Mutations in a minibinder designed against Pedobacter DinB

The target was the damage-inducible protein DinB from Pedobacter.

Target sequence, possibly a single domain of the protein: MKDYFFNLLAFDHWTNVRLIQSMQTATDIPQRAKDLFNHLLATTRVWRSRMAGEMQDVEVWEKFDEQEWQELLDQNYQLMKGFMEQLQVEDLHRKIRYYNTKGVAYETIVSDILTHLIVHSGYHQGQIVSLMKPFLSTYPDLMYITYTREKK

Starting sequence of the 75-residue minibinder: SRRVRVAGLDIQVLIRPKRDRDGRPQVFLSFLVRDEAGELVFVHFYLAVADDDPEDEIIARGVRQALAILGIPPQ

The predicted pose of the binder on its target:
């Protein structure tokens, strides 16, 4: 089970590296695409903090400079790998409790949070690529099946 | 971050100054709440502030709002 999530985190990192590279070659980056990518970076930090029992130090719509994107992405990846290395398999079922801004209580197990991060990333990456299309000559391939063919 | 003990809860508070879209001052508040059983719960929100509001008053307002969200009566 842990190896499966390690592989998905590596896939997620691979997709976001390719997405940054694509955006760096574009003729323009719409502000909404920047906001969505910043959201992906921030969301990982928020959920990792919660799972690790640490203070949340960013907001989910945090603003980062695009020059920081690659460094922040790599930091997030190392933080998530470090969390996974300390995690016991039994901890995949541990409940994380939190409230939304409307005061509604939630409990989510660690394995669902890990799954959410991958699915959420793919969801917003699709939005980002769609926004980027007028400004790209070629589109990034972010498909999991492509990743499996390139994985070493 | 600050630590506050209230209503049998151990609360860590992080405060970050922000500006809203109109340039008015606000803060982002993040809370890590530990109950008597040691269980953790996470709460966060924004508060509108004045530039000269004392940080201790802002944190007190934030703690009151966090307790209200958690369903804990005013202390």
């Amino acid at each position: 089970m842990k190896d499966y999530f390690f592989n998905l985190l590596a896939f997620d990192h691979w997709t976001n590296v390719r997405l940054i590279q694509s955006m760096q070659t574009a003729t323009d980056i719409p502000q909404r695409a920047k906001d969505l990518f910043n959201h992906l970076l921030a969301t990982t930090r928020v959920w990792r903090s919660r799972m690790a029992g640490e203070m949340q130090d960013v907001e989910v719509w945090e603003k980062f400079d695009e020059q920081e994107w690659q460094e922040l992405l790599d930091q997030n990846y190392q933080l998530m790998k470090g969390f996974m290395e300390q995690l016991q398999v039994e901890d995949l079922h541990r409940k994380i409790r939190y409230y939304n801004t409307k005061g509604v209580a939630y409990e989510t197990i660690v394995s669902d949070i890990l799954t959410h991060l991958i699915v959420h990333s793919g969801y917003h990456q699709g939005q980002i690529v769609s926004l980027m299309k007028p400004f790209l000559s070629t589109y990034p391939d972010l498909m999991y099946i492509t990743y499996t063919r390139e994985k070493k | 971050s600050r630590r506050v003990r209230v209503a049998g809860l151990d609360i860590q508070v992080l405060i970050r100054p922000k500006r809203d879209r109109d340039g008015r001052p606000q803060v982002f508040l993040s809370f890590l709440v530990r109950d008597e059983a040691g269980e953790l719960v996470f709460v966060h929100f924004y508060l509108a502030v004045a530039d000269d509001d004392p940080e201790d008053e802002i944190i007190a307002r934030g703690v009151r709002q966090a307790l209200a969200i958690l369903g804990i009566p005013p202390q």

All structures and binding effects described here were predicted by computation, and none was measured.

In step 1, the p.His44Pro variant was predicted to bind far better than the starting design. His44, in the binder's fourth strand, had formed a hydrogen bond with target Arg50. Proline gave this up and instead packed against target Tyr99 and Thr101, while binder Tyr46 also came to rest on Thr101. The hydrogen bond from binder Ser30 moved off the backbone of target Gln56 but stayed with that residue. A compact, rigid ring may have suited the end of the target's strand better than a polar side chain did. The variant became the parent.

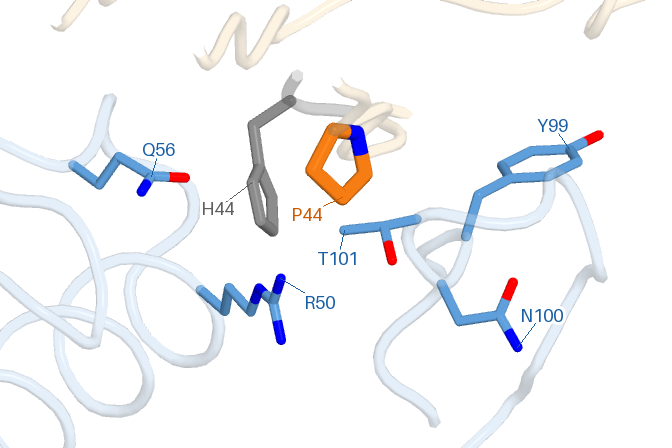
Close-up of p.His44Pro with target Arg50, Gln56, Tyr99, Asn100 and Thr101, showing the old side chain in gray, the new one in orange and the target's residues in blue. Each close-up shows one of several predicted models, with close polar atoms joined by dashes; the text counts only contacts that most of the models share.

In step 2, p.Ser30Asn greatly decreased the binder's predicted affinity. Ser30, in the third strand, had been hydrogen bonded to target Gln56. Asparagine also bonded to Gln56 and added packing against it, and binder Tyr46 gained a hydrogen bond to target Glu59. These contacts did not explain the decline. The parent was retained.

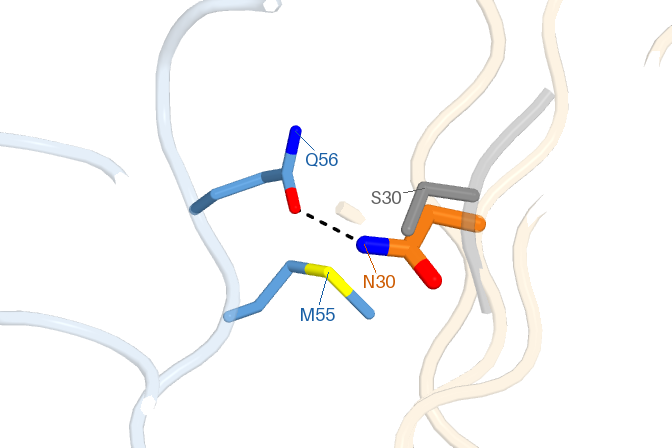
Close-up of p.Ser30Asn with target Met55 and Gln56.

In step 3, p.Phe28Leu was predicted to come out far behind the parent. Phe28, also in the third strand, had lain against target Glu59. No reliable placement of the leucine variant on the target was found, so its contacts could not be assessed. In this parent, the smaller side chain may have offered the target's loop too little support. The mutation was dropped.

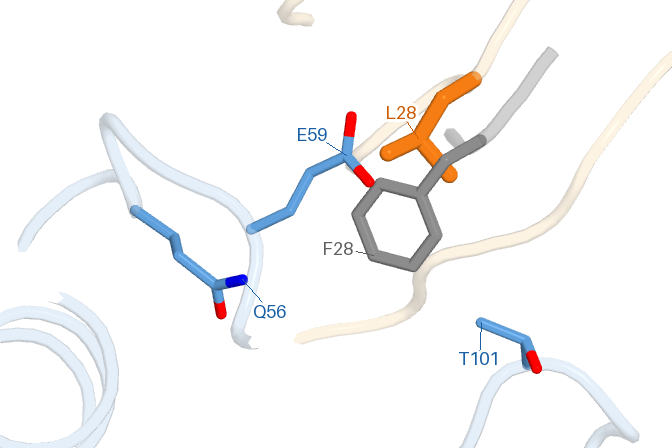
Close-up of p.Phe28Leu with target Gln56, Glu59 and Thr101.

In step 4, p.Gln12Phe was computed to be strongly destabilizing for binding. Gln12, in the binder's second strand, had packed against target Met55, and phenylalanine did the same. Aromatic rings often pair well with methionine, but this one brought no new partner, and the contacts left the penalty unexplained. Glutamine was kept.

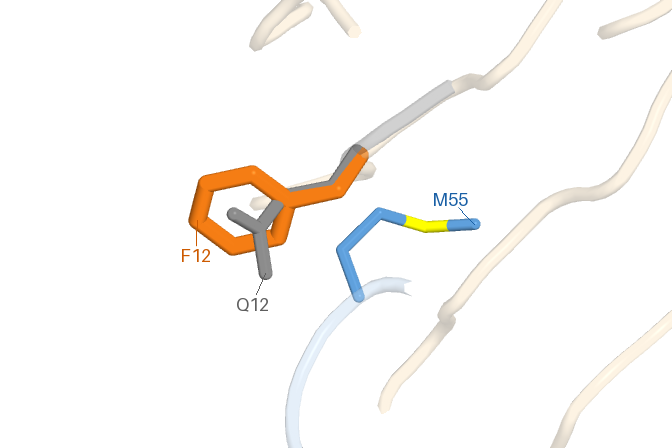
Close-up of p.Gln12Phe with target Met55.

In step 5, p.Lys18Glu sent predicted binding sharply down relative to the parent. Lys18, in the second strand, had formed a salt bridge with target Glu59, whereas the variant could not be positioned with confidence. Reversing the charge probably turned attraction into repulsion beside a loop that carries Asp57, Glu59 and Glu62. The parent was unchanged.

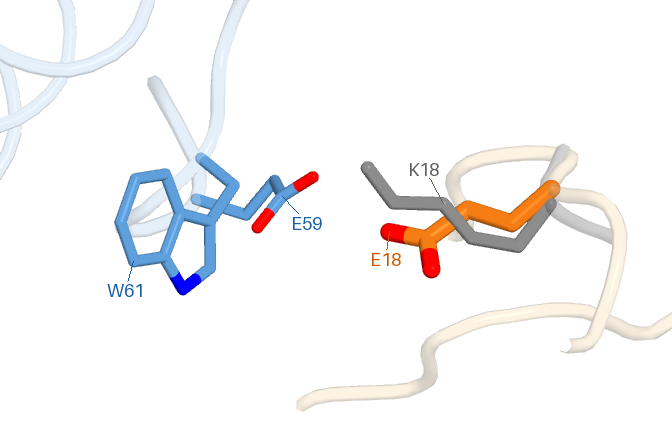
Close-up of p.Lys18Glu with target Glu59 and Trp61, the variant laid onto the earlier design's pose.

In step 6, p.Phe28Arg weakened the modelled interaction with the target. Arginine lay against target Glu59 as phenylalanine had, without forming a salt bridge of its own. Binder Arg16 gained a salt bridge to Glu59 but lost its hydrogen bond to the backbone of target Asp57, and binder Ser30 lost its bond to target Gln56. The added charge seemed not to make up for the disturbed hold on the loop, and it was not adopted.

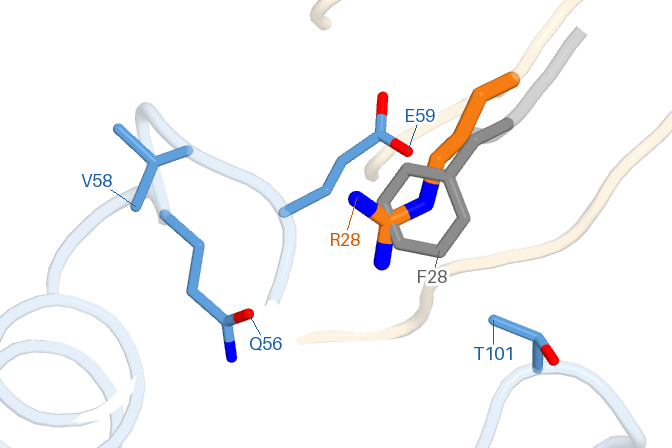
Close-up of p.Phe28Arg with target Gln56, Val58, Glu59 and Thr101.

In step 7, the p.Asp35Pro variant was predicted to bind worse than the parent. Asp35, in the binder's third strand, had formed a salt bridge with target Arg97, while proline made no persistent contact with the target. Loss of the charge pair was a plausible cause, although proline also lacks a backbone amide hydrogen and may have strained the strand. Aspartate was retained.

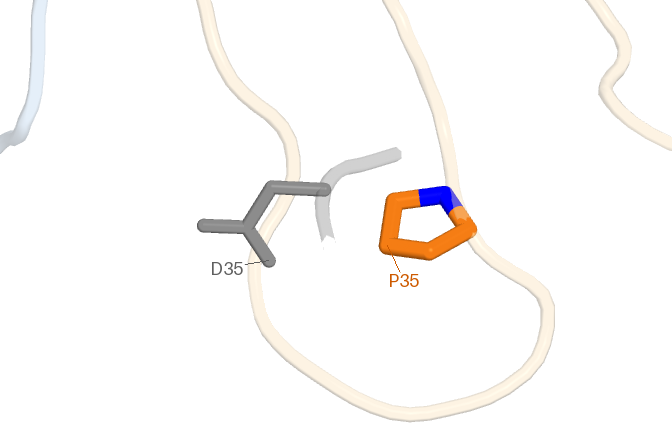
Close-up of p.Asp35Pro, with the old binder laid onto the new pose and no target residue near enough to be drawn.

In step 8, p.Ser1Leu, p.Leu14Tyr and p.Leu32His together greatly decreased predicted affinity. At the binder's N-terminus, leucine only grazed target Met55, against which serine had packed. Tyr14, in the second strand, kept leucine's contacts with target Gln56, Asp57 and Val58. In the third strand, His32 touched target Met55 and Gln56, where leucine had touched Glu54 and Met55. Farther away, binder Phe42 lost its backbone hydrogen bonding to target Arg97 and its packing on Tyr98, and binder Val41 lost contact with Arg97. This loosening of the paired strands may have caused the decline, but it could not be assigned to one mutation. None was kept.

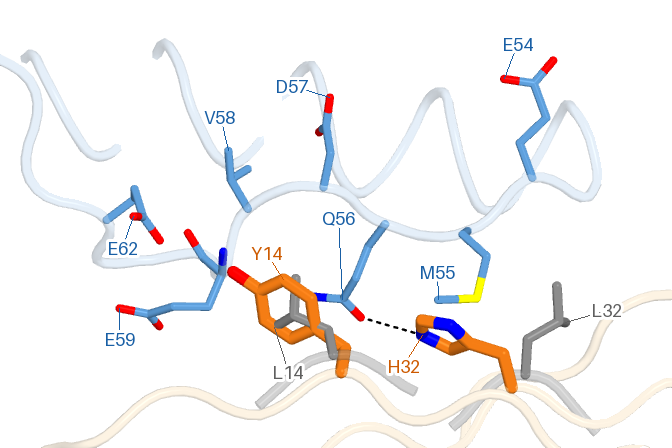
Close-up of p.Leu14Tyr and p.Leu32His with target Glu54, Met55, Gln56, Asp57, Val58, Glu59 and Glu62.

In step 9, p.Ser1Met was expected to fall behind the parent. Methionine packed against target Met55 just as serine had, so the contacts offered no explanation. A longer hydrophobic side chain on the binder's terminal loop gained no further partner, and serine stayed.

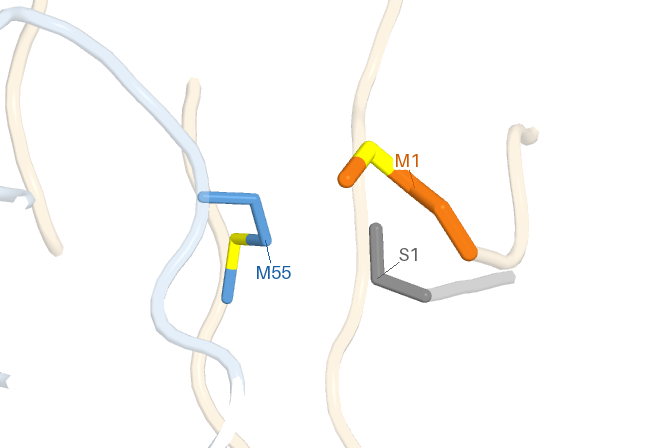
Close-up of p.Ser1Met with target Met55.

In step 10, the combination of p.Ser30Asn, p.Leu40Ile and p.Ile69Thr was computed to be stabilizing for binding. Asn30 maintained hydrogen bonding to target Gln56 and added packing on Met55. Ile40, in the fourth strand, rested on target Gly53 as leucine had, and Thr69, in the binder's helix, preserved the contact with target Tyr99. Binder Val41 gained packing on target Tyr98, and binder Leu14 met target Met55 as binder Gln12 left it. Isoleucine's preference for strands may have helped, but no single mutation could be credited. Since p.Ser30Asn alone had been strongly unfavorable in the predictions, at least one of its companions appeared to offset or alter its effect. All three passed into the new parent.

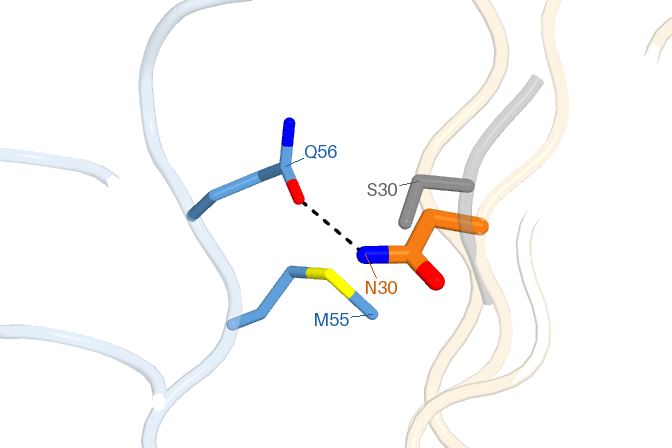
Close-up of p.Ser30Asn with target Met55 and Gln56.

In step 11, p.Phe28Leu moved predicted binding up relative to the parent. Leucine packed against target Glu59, as phenylalanine had. Binder Leu14 shifted from target Met55 and Gln56 to Asp57 and Val58, while binder Gln12 regained Met55 and Asn30 left it. The same mutation had fared very poorly in step 3, so its effect evidently depended on the mutations of step 10. With asparagine two positions along the strand, a smaller residue may have let the target's loop settle differently. This variant became the parent.

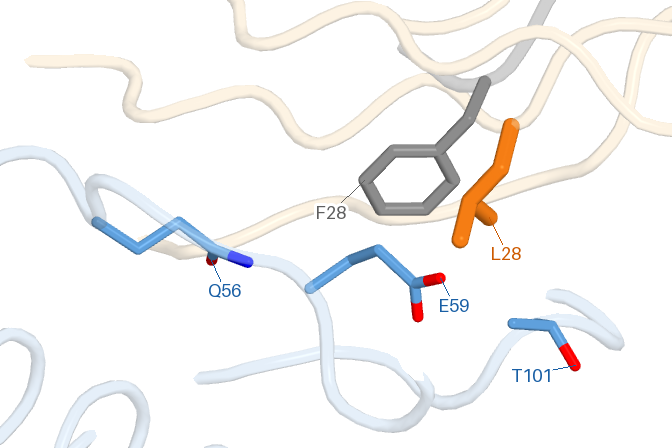
Close-up of p.Phe28Leu with target Gln56, Glu59 and Thr101.

In step 12, p.Asn30Met weakened the modelled interaction. Methionine preserved packing against target Gln56 but lost the hydrogen bond. Binder Leu14 also came away from target Asp57 and Val58, and binder Phe42 from target Ile96, although binder Arg16 gained a salt bridge to target Glu59. A polar partner for Gln56 seemed useful, even though step 2 had indicated that such a bond was not sufficient by itself. Asparagine was kept.

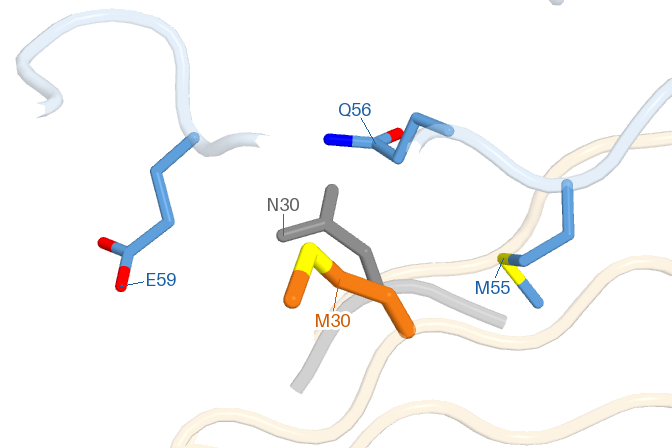
Close-up of p.Asn30Met with target Met55, Gln56 and Glu59.

In step 13, the variant carrying p.Ser1Leu, p.Leu32His and p.Pro44Trp was predicted to bind far worse than the parent. Ser1 had only brushed target Met55, Leu32 had packed on target Glu54 and Met55, and Pro44 had sat against target Tyr99, Asn100 and Thr101. The variant yielded no dependable model of the complex. Tryptophan may have been too bulky for the proline's site, but the other two mutations had also been part of the sharp decline in step 8, so the cause remained unresolved. All three were discarded.

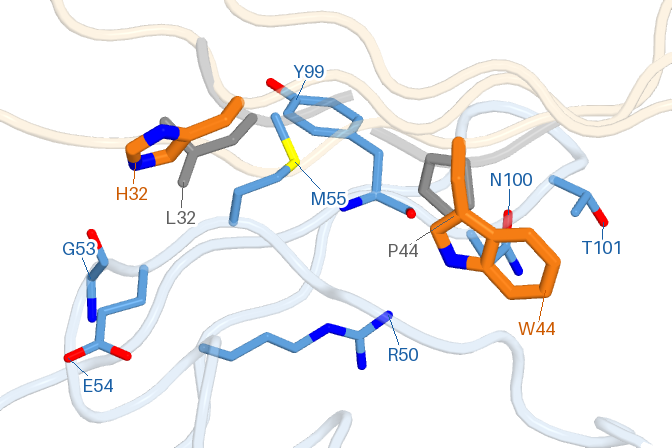
Close-up of p.Pro44Trp and p.Leu32His with target Arg50, Gly53, Glu54, Met55, Tyr99, Asn100 and Thr101.

In step 14, p.Gln12Leu greatly decreased the binder's computed affinity. Glutamine had packed against target Met55, which leucine scarcely reached. Binder Leu14 moved toward Met55 and off target Val58, and binder Phe42 exchanged target Ile96 for Gly53. Taken with step 4, this suggested that a flexible, polar side chain suited position 12 better than a hydrophobic one, despite the neighboring methionine. The parent was retained.

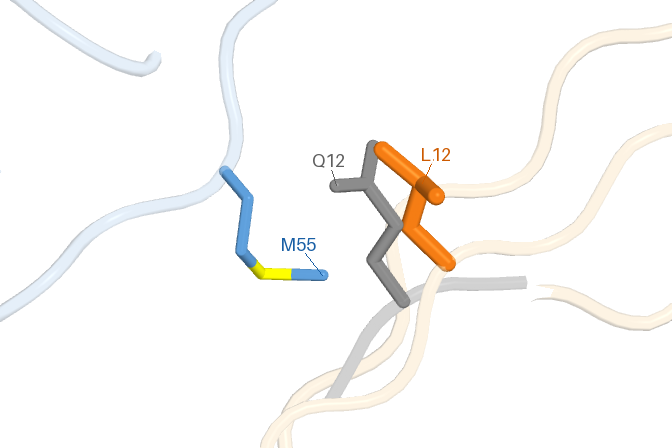
Close-up of p.Gln12Leu with target Met55.

In step 15, p.Val43Gln was predicted to finish far behind the parent. Val43 had packed against target Tyr99, next to the backbone hydrogen bonds that joined the binder's fourth strand to the target. The variant's position on the target was too uncertain to give contacts. Glutamine is longer, more polar and less inclined to form strands than valine, so it may have disrupted both the packing and the pairing. Valine stayed.

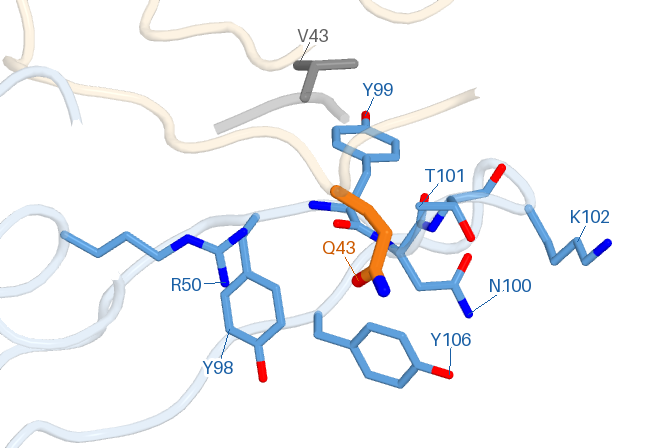
Close-up of p.Val43Gln with target Arg50, Tyr98, Tyr99, Asn100, Thr101, Lys102 and Tyr106, the variant laid onto the earlier design's pose.

In step 16, p.Glu39Asn, p.Phe42Gln and p.Pro44Ala were jointly computed to be strongly destabilizing for binding. All three lay in the fourth strand. Glu39 had made only marginal contact with target Arg97. Phe42 had packed against target Arg50, Ile96 and Tyr98 while its backbone bonded to Arg97 and Tyr99, and Pro44 had covered target Tyr99 through Thr101. No trustworthy arrangement of the complex emerged. Removing the aromatic ring was a likely contributor, although its effect was not isolated. The parent was unchanged.

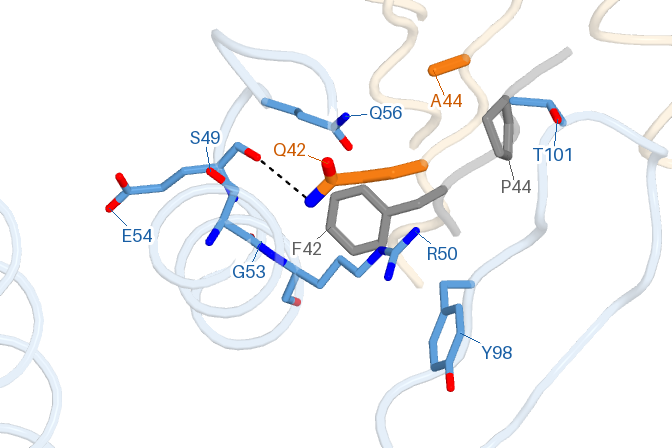
Close-up of p.Phe42Gln and p.Pro44Ala with target Ser49, Arg50, Gly53, Glu54, Gln56, Tyr98 and Thr101.

In step 17, p.Tyr46Val brought predicted binding down relative to the parent. Tyr46, in the fourth strand, had packed against target Thr101, whereas valine held no lasting contact. Binder Lys18 also lost its salt bridge with target Glu59, and binder Leu14 its packing on target Asp57. Valine was probably too short to span the gap to the target, and tyrosine was kept.

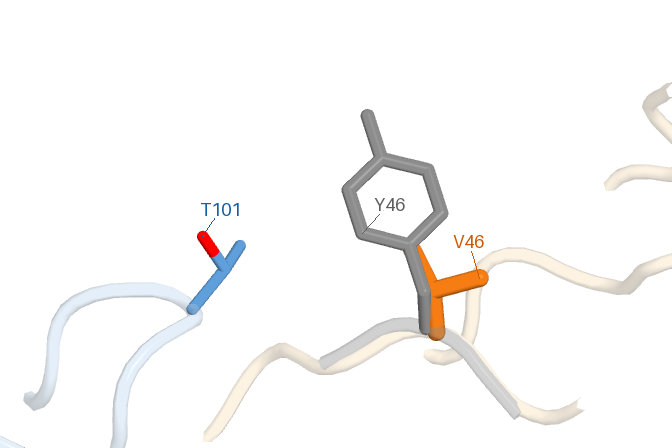
Close-up of p.Tyr46Val with target Thr101.

The best design overall was that of step 11, carrying p.Phe28Leu, p.Ser30Asn, p.Leu40Ile, p.His44Pro and p.Ile69Thr. It was predicted to bind far better than the starting design, and its interface was modelled with confidence.

Final sequence: SRRVRVAGLDIQVLIRPKRDRDGRPQVLLNFLVRDEAGEIVFVPFYLAVADDDPEDEIIARGVRQALATLGIPPQ

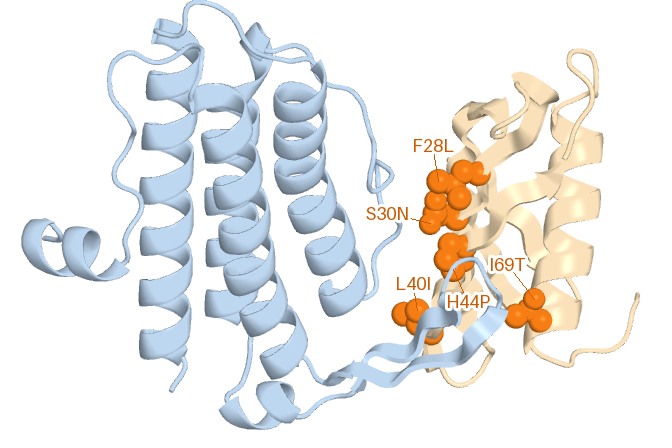
The whole final complex, with the target in pale blue, the binder in pale orange and the side chains that differ from the start as orange spheres.

The predictions favored a binder that held two parts of DinB. The first was the target strand from Ile96 to Asn100, with the adjoining Thr101. Here the favored design paired its backbone with the target through Phe42 and laid that ring against target Arg50, Ile96 and Tyr98. Binder Val41, Val43, Pro44, Thr69 and Leu70 gathered around target Tyr99. The predictions preferred a small hydrophobic side chain at binder position 43, proline at 44 and a large residue at 46 to reach target Thr101, and they preferred aspartate to proline at 35.

The second part was the acidic target loop from Gly53 to Glu62. The favored design met target Glu62 and Glu59 with the positive charges of Arg16 and Lys18, and target Gln56 with a hydrogen-bonding side chain at position 30. It also placed Leu14, Leu28, Leu32 and Ile40 along the loop, with Gln12 beside target Met55. The predictions disfavored a negative charge at binder position 18, arginine at 28, the hydrophobic replacements tried at 1, 12 and 30, and variants that put glutamine at 42 or 43. Asn30 and Leu28 were favored only alongside other mutations, so neither should be assumed to help in a different parent.